The target is an ankyrin from Actinomycetes, possibly a single domain of it: MPLLHHAIDVEIDSHVQSGEPLHVDATALLLARGADPLRAAGLPAESALDMARRRGHWLAVELIEAQLAARGGATG

The starting binder is a nanobody, numbered sequentially along its chain: QVQLVESGGGLVRTGGSLRLSCAASGSISGSHANKWYRQAPGLQREWIATILHTGRLYYASSVEGRFTGSRENEETVYLYLNNLEPEDTAVYYCEVLDYGYNESYWGQGTQVTVSS

In silico complex, binder last:
Amino acid sequence: MPLLHHAIDVEIDSHVQSGEPLHVDATALLLARGADPLRAAGLPAESALDMARRRGHWLAVELIEAQLAARGGATG
Amino acid sequence: QVQLVESGGGLVRTGGSLRLSCAASGSISGSHANKWYRQAPGLQREWIATILHTGRLYYASSVEGRFTGSRENEETVYLYLNNLEPEDTAVYYCEVLDYGYNESYWGQGTQVTVSS
Repeated sequence: MPLLHHAIDVEIDSHVQSGEPLHVDATALLLARGADPLRAAGLPAESALDMARRRGHWLAVELIEAQLAARGGATG
Repeated sequence: QVQLVESGGGLVRTGGSLRLSCAASGSISGSHANKWYRQAPGLQREWIATILHTGRLYYASSVEGRFTGSRENEETVYLYLNNLEPEDTAVYYCEVLDYGYNESYWGQGTQVTVSS
């Protein structure tokens, strides 16, 4: 199971259930290590990006969407 | 102390439309998400839409193209339900996930019933 889904889940659960400020550091680390935010996993299958959108993890959404936009602009 | 009140539910025929509202009373920060869910009898609660404070809108595939979210202001969002089917019958809930105050608030729900 992709660690990226787990990181997003832990970050948003910590915020929602424990009142911790929302952070995105674990998600950012995994993306920097090459995790694919568009890979679907779980039942029903859901990408890490779609999970972030559903859960309301806005920092993860912003980070992933910015990364994807940079990839689309990097072609020469 | 934030209270969320959903409204706009009711009985409609198949193919009909409704507009749901979710209004917050009390102070919420400008940094929040509004989310919509529904729960049919005997089923688990289903996420249907997220409206981020950034203006971005996201929908579950089961409702995409038929349901539309919008933000009126910081305290009020709408969910437009179009082309309703009996399977859309459920209690509809809104949630505010407040990033500034690190709180989550829920409404008590509004009933939507779609007759054949």

The site is mostly helical. On the target, it includes a stretch from His15 to Gly19, the basic run Arg53, Arg54 and Arg55, the loop residue Gly56, and then Trp58, Val61, Glu62 and Glu65. All structures and outcomes here come from computation, not experiment. Each candidate is built on the reference, the best design so far, and compared with it.

## Candidate 1

With serine in place of His53, leucine in place of Tyr58 and lysine in place of Tyr99, the binder is expected to bind far less tightly than the reference. No reliable pose emerges. The reference's CDR2 rests His53 against target Trp58, while its Tyr58 lies on target Arg53 and Val61 and hydrogen-bonds to Glu65. Three contacting rings go at once, so none can be singled out.

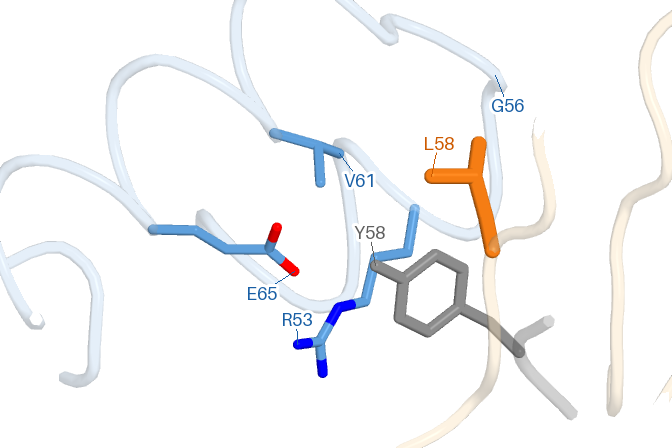
Leucine in place of binder Tyr58 near target Arg53, Val61 and Glu65, with the old side chain gray, the new orange and the target blue. Here and below, any dashes link polar atoms that lie close in one sampled model; some don't hold up in repeat predictions, and the text doesn't count them.

## Candidate 2

Modeling suggests that glutamine in place of Arg56 and leucine in place of Tyr99 cost much affinity. The binder's position becomes uncertain. Glutamine cannot reproduce the salt bridge to target Glu65. Leucine lacks the CDR3 tyrosine's ring, which meets target His15, Leu22 and Trp58, and its capacity to hydrogen-bond to the Gly56 backbone.

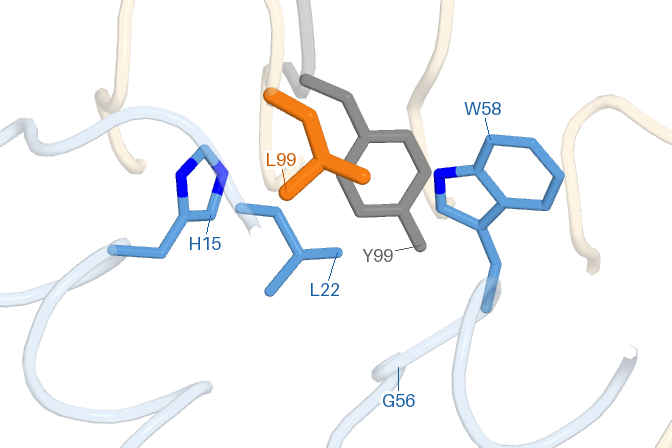
Leucine in place of binder Tyr99, overlaid on the earlier pose, with target His15, Leu22, Gly56 and Trp58.

## Candidate 3

Lysine in place of Ser31, histidine in place of Leu97 and phenylalanine in place of Asn102 form a set predicted to underperform the reference badly. No placement is convincing. Leu97 originally nestles against target His15, Val16 and Gly56, where a more polar ring may fit poorly.

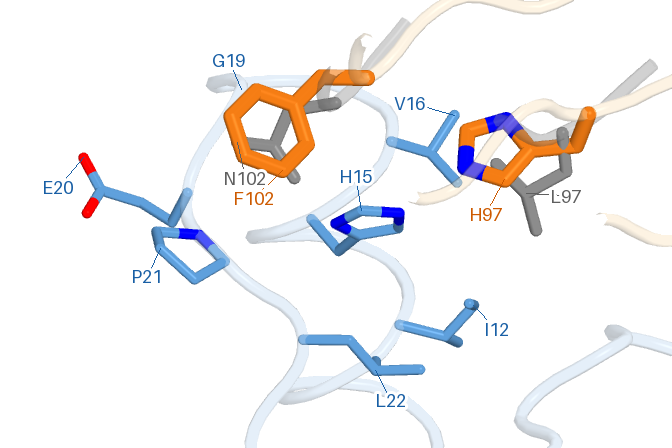
Phenylalanine in place of binder Asn102 and histidine in place of Leu97, with target His15, Val16 and Gly19 to Leu22.

## Candidate 4

A variant with lysine in place of Tyr58 and tyrosine in place of Asp98 is predicted to bind much more weakly. Its pose is unresolved. Asp98 only grazes target His15, so the loss of Tyr58's ring and hydroxyl is the more obvious suspect.

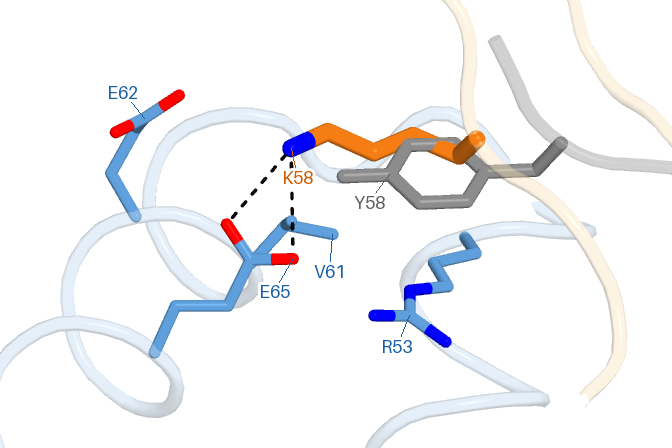
Lysine in place of binder Tyr58, with target Arg53, Val61, Glu62 and Glu65.

## Candidate 5

Given proline in place of Leu52 and leucine in place of Asn102, the binder loses much of its modeled affinity. It finds no dependable pose. Leu52 normally leans on target Trp58, and Asn102 on target His15 and Gly19. Proline restricts the backbone and might distort CDR2.

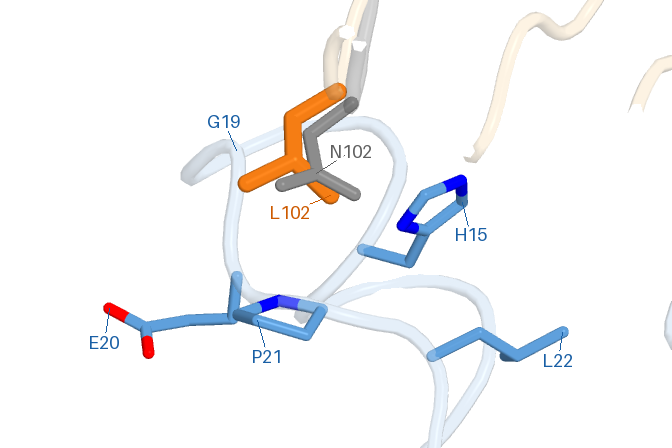
Leucine in place of binder Asn102, overlaid on the earlier pose, with target His15 and Gly19 to Leu22.

## Candidate 6

Lysine in place of Tyr58, paired with phenylalanine in place of Tyr99, is predicted to fall far behind the reference. The complex is too uncertain to read. Position 99 keeps its ring, whereas position 58 trades one for a positive charge near target Arg53, possibly a repulsive pairing.

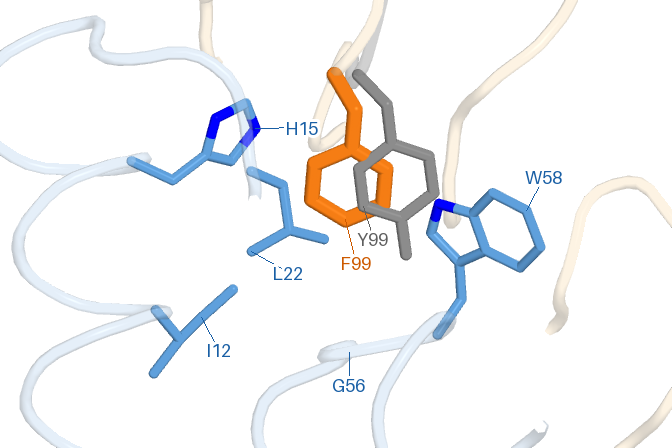
Phenylalanine in place of binder Tyr99, overlaid on the earlier pose, with target Ile12, His15, Leu22, Gly56 and Trp58.

## Candidate 7

With phenylalanine in place of Tyr99 and arginine in place of Asn102, the binder is predicted to bind more tightly than the reference. Phe99 gives up the hydrogen bond to target Gly56 but keeps His15, Leu22 and Trp58 and adds Ile12, largely nonpolar company that suits a plain ring. Arg102 retains target Gly19 and exchanges His15 for Pro21.

Elsewhere, binder Ala33 and Leu52 reach target Gly56, binder Leu97 leaves His15, and binder Lys35 nears the like charge of Arg55. Since candidate 6 also carries Phe99, its result probably reflects Lys58 or the absence of Arg102. Both replacements enter the reference.

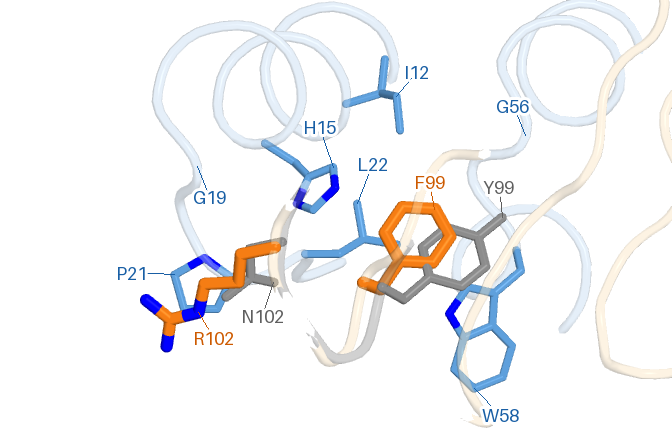
Phenylalanine in place of binder Tyr99 and arginine in place of Asn102, with target Ile12, His15, Pro21, Leu22 and Trp58.

## Candidate 8

Modeling suggests a large affinity loss with valine in place of His53, lysine in place of Arg56 and tryptophan in place of Tyr58. No trustworthy pose remains. Lysine preserves the charge facing target Glu65 and tryptophan preserves aromaticity, so shape may matter in CDR2 as well as chemical class.

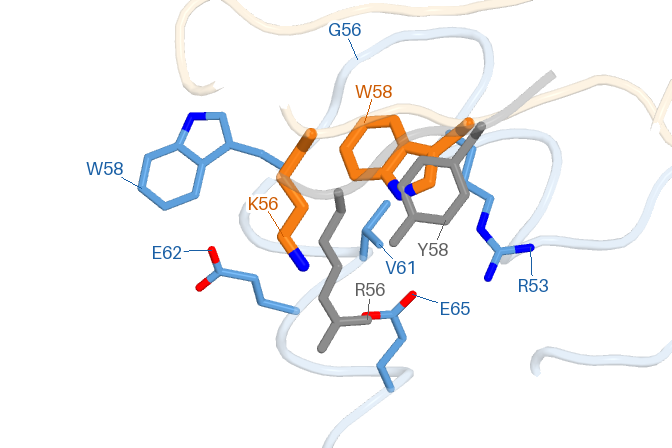
Tryptophan in place of binder Tyr58 and lysine in place of Arg56, with target Arg53, Trp58, Val61 and Glu65.

## Candidate 9

Serine in place of Thr54, phenylalanine in place of Tyr58 and tyrosine in place of Arg102 are together predicted to trail the reference by far. The new contacts cannot be established. Thr54 merely brushes the target, but Phe58 lacks the hydroxyl for target Glu65, and Tyr102 may fit differently against target Gly19 and Pro21.

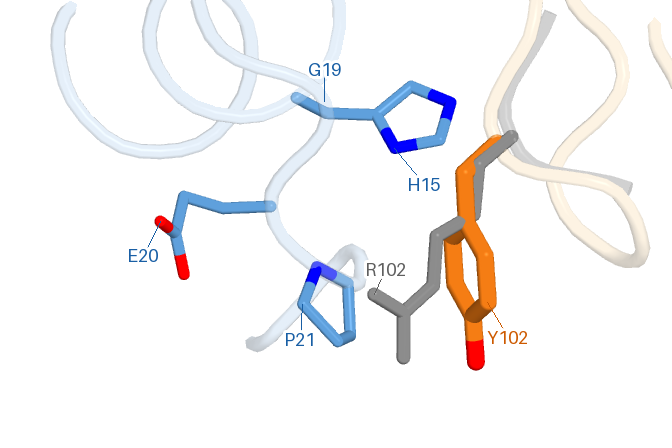
Tyrosine in place of binder Arg102, with target His15, Gly19, Glu20 and Pro21.

## Candidate 10

Carrying tyrosine in place of Ser31, isoleucine in place of Phe99 and lysine in place of Arg102, the binder is expected to bind far less tightly. Its placement is doubtful. The reference's Ser31 hydrogen-bonds to target Trp58, a bond now at risk, and branched isoleucine may not fill the space of Phe99's flat ring.

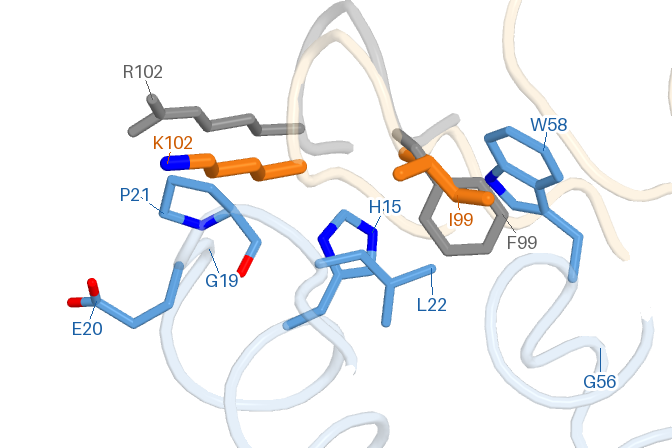
Isoleucine in place of binder Phe99 and lysine in place of Arg102, overlaid on the earlier pose, with target His15, Pro21, Leu22 and Trp58.

## Candidate 11

Modeled affinity drops sharply with leucine in place of Tyr58 and arginine in place of Phe99. No clear pose results. Two contacting rings disappear, and arginine would bring a charge toward target Ile12 and Leu22, which cannot compensate it.

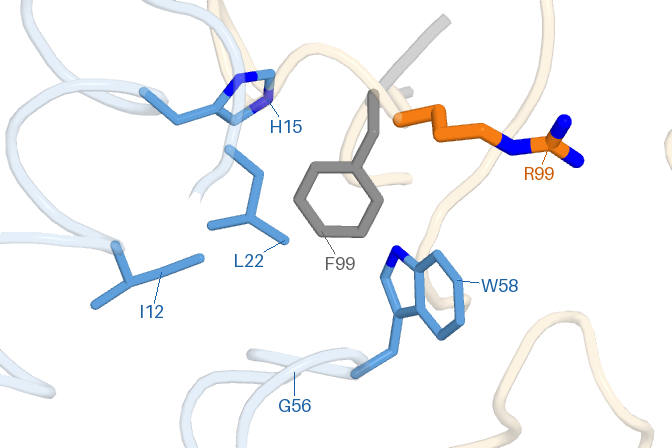
Arginine in place of binder Phe99, overlaid on the earlier pose, with target Ile12, His15, Leu22 and Trp58.

## Candidate 12

The set of phenylalanine in place of Ala33, tryptophan in place of Tyr58 and glutamine in place of Arg102 is predicted to underperform severely. The binder has no settled position. Ala33 in CDR1 already touches target Gly56, so a rigid ring might crowd it, though the cause is not isolated.

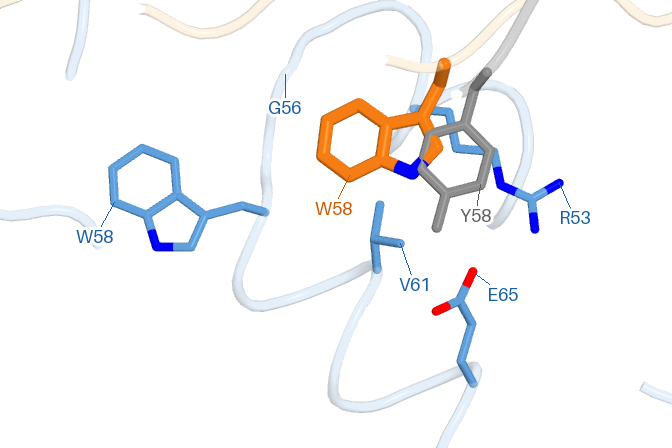
Tryptophan in place of binder Tyr58, with target Arg53, Gly56, Trp58, Val61 and Glu65.

## Candidate 13

With tyrosine in place of Ser31, glutamine in place of Ala33 and valine in place of Leu57, the binder is expected to bind more tightly than the reference. Position 31 trades its hydrogen bond to target Trp58 for one to His15, against which the ring also rests. Gln33 keeps contact with target Gly56 and hydrogen-bonds to its backbone, a natural partner for an amide. Position 57 makes no lasting contact before or after.

The pose shifts. Binder Trp47 gains target Arg53, and binder Phe99 now lies against His15 and Val16. Binder Tyr58 loses its bond to Glu65, Leu52 leaves Gly56, and Lys35 no longer rests against Arg55. The new CDR1 bonds plausibly help, but credit belongs to the set, which becomes the reference.

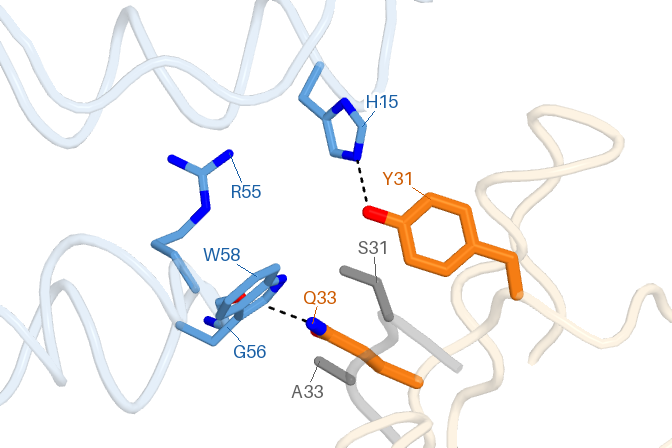
Glutamine in place of binder Ala33 and tyrosine in place of Ser31, with target His15, Arg55, Gly56 and Trp58.

## Candidate 14

Modeling suggests that tryptophan in place of Tyr58, isoleucine in place of Leu97 and tyrosine in place of Phe99 greatly reduce affinity. Yet binder Trp58 adds target Gly56 and Trp58 to its neighbors, Ile97 keeps target Val16, and Tyr99 adds target Ile12 and Trp58. The contacts do not explain the loss.

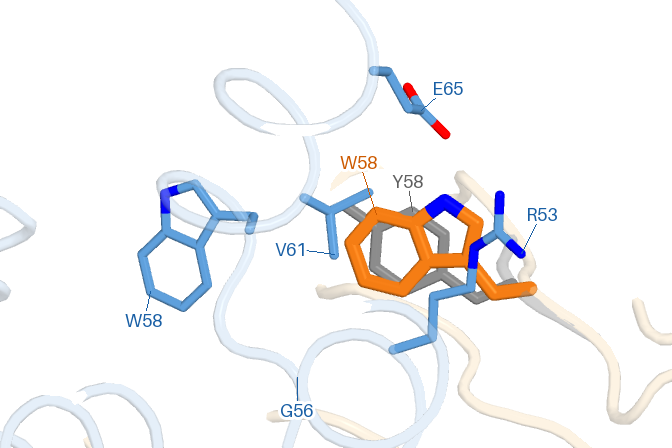
Tryptophan in place of binder Tyr58, with target Arg53, Gly56, Trp58, Val61 and Glu65.

## Candidate 15

Isoleucine in place of Leu52, glycine in place of Leu97 and asparagine in place of Phe99 are jointly predicted to underperform the reference. Ile52 keeps target Trp58 and adds Gly56, and binder Arg102 reaches Gln17. However, Gly97 loses target Val16, Asn99 only skims His15 and Val16, and binder Lys35 loses its backbone hydrogen bonds. Stripping nonpolar bulk from CDR3 probably loosens the interface.

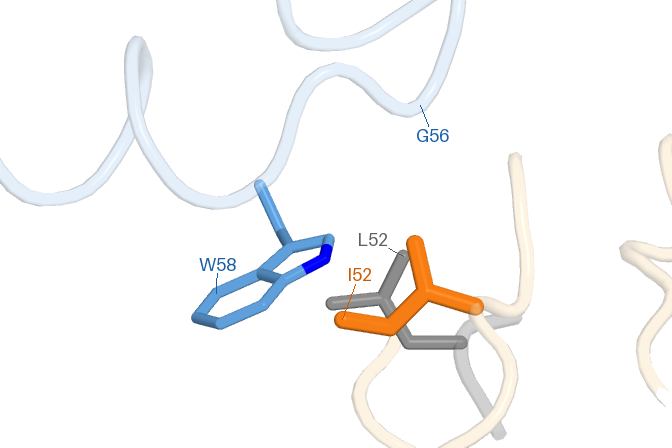
Isoleucine in place of binder Leu52, with target Gly56 and Trp58.

## Candidate 16

With phenylalanine in place of Tyr31, arginine in place of Lys35 and glutamine in place of Arg56, the binder is predicted to bind far less tightly. Phe31 gains target Trp58 but cannot hydrogen-bond to His15. Arg35 keeps the backbone bond to target Arg55, loses that to Arg54, and sits close to Arg55's positive charge. Gln56 forfeits the Glu65 salt bridge and just grazes target Glu62. These polar losses likely outweigh the added contact.

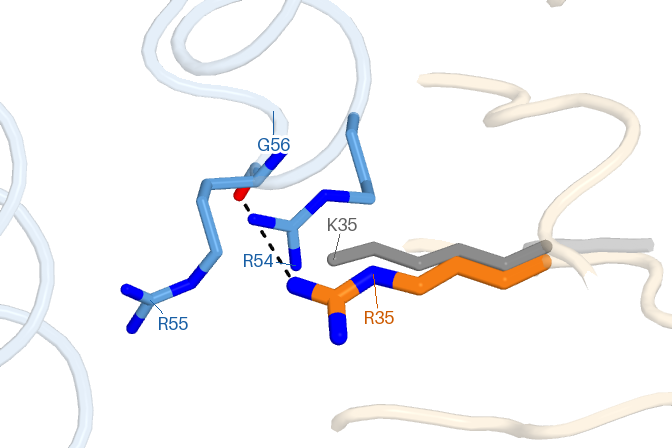
Arginine in place of binder Lys35, with target Arg54, Arg55 and Gly56.

## What the target asks of a binder

The best design is candidate 13: QVQLVESGGGLVRTGGSLRLSCAASGSISGYHQNKWYRQAPGLQREWIATILHTGRVYYASSVEGRFTGSRENEETVYLYLNNLEPEDTAVYYCEVLDFGYRESYWGQGTQVTVSS

It carries Tyr31, Gln33, Val57, Phe99 and Arg102, has a confidently modeled interface, and is predicted to bind far better than the start.

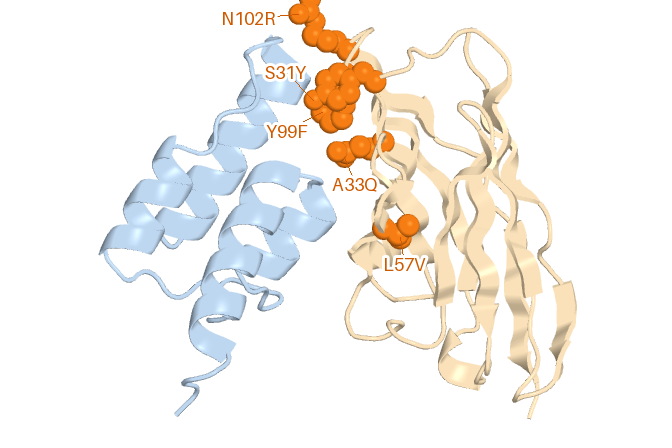
The final complex, target pale blue and binder pale orange, with side chains that differ from the start as orange spheres.

The predictions favor hydrogen-bond donors for the target's backbone: binder Lys35 and Thr50 along Arg53 to Arg55, and binder Gln33 at Gly56. They also favor rings and nonpolar side chains over the surrounding surface. Binder Tyr31, Leu97 and Phe99 cover target His15 and Val16, binder Leu52 and His53 meet target Trp58, and binder Trp47 and Tyr58 lie along target Arg53. Binder Arg56 supplies the positive partner for Glu65.

The predictions disfavor losing that charge, removing the ring at position 99, or replacing binder Tyr58, even with another aromatic. Because every replacement comes with others, these are preferences inferred from combinations.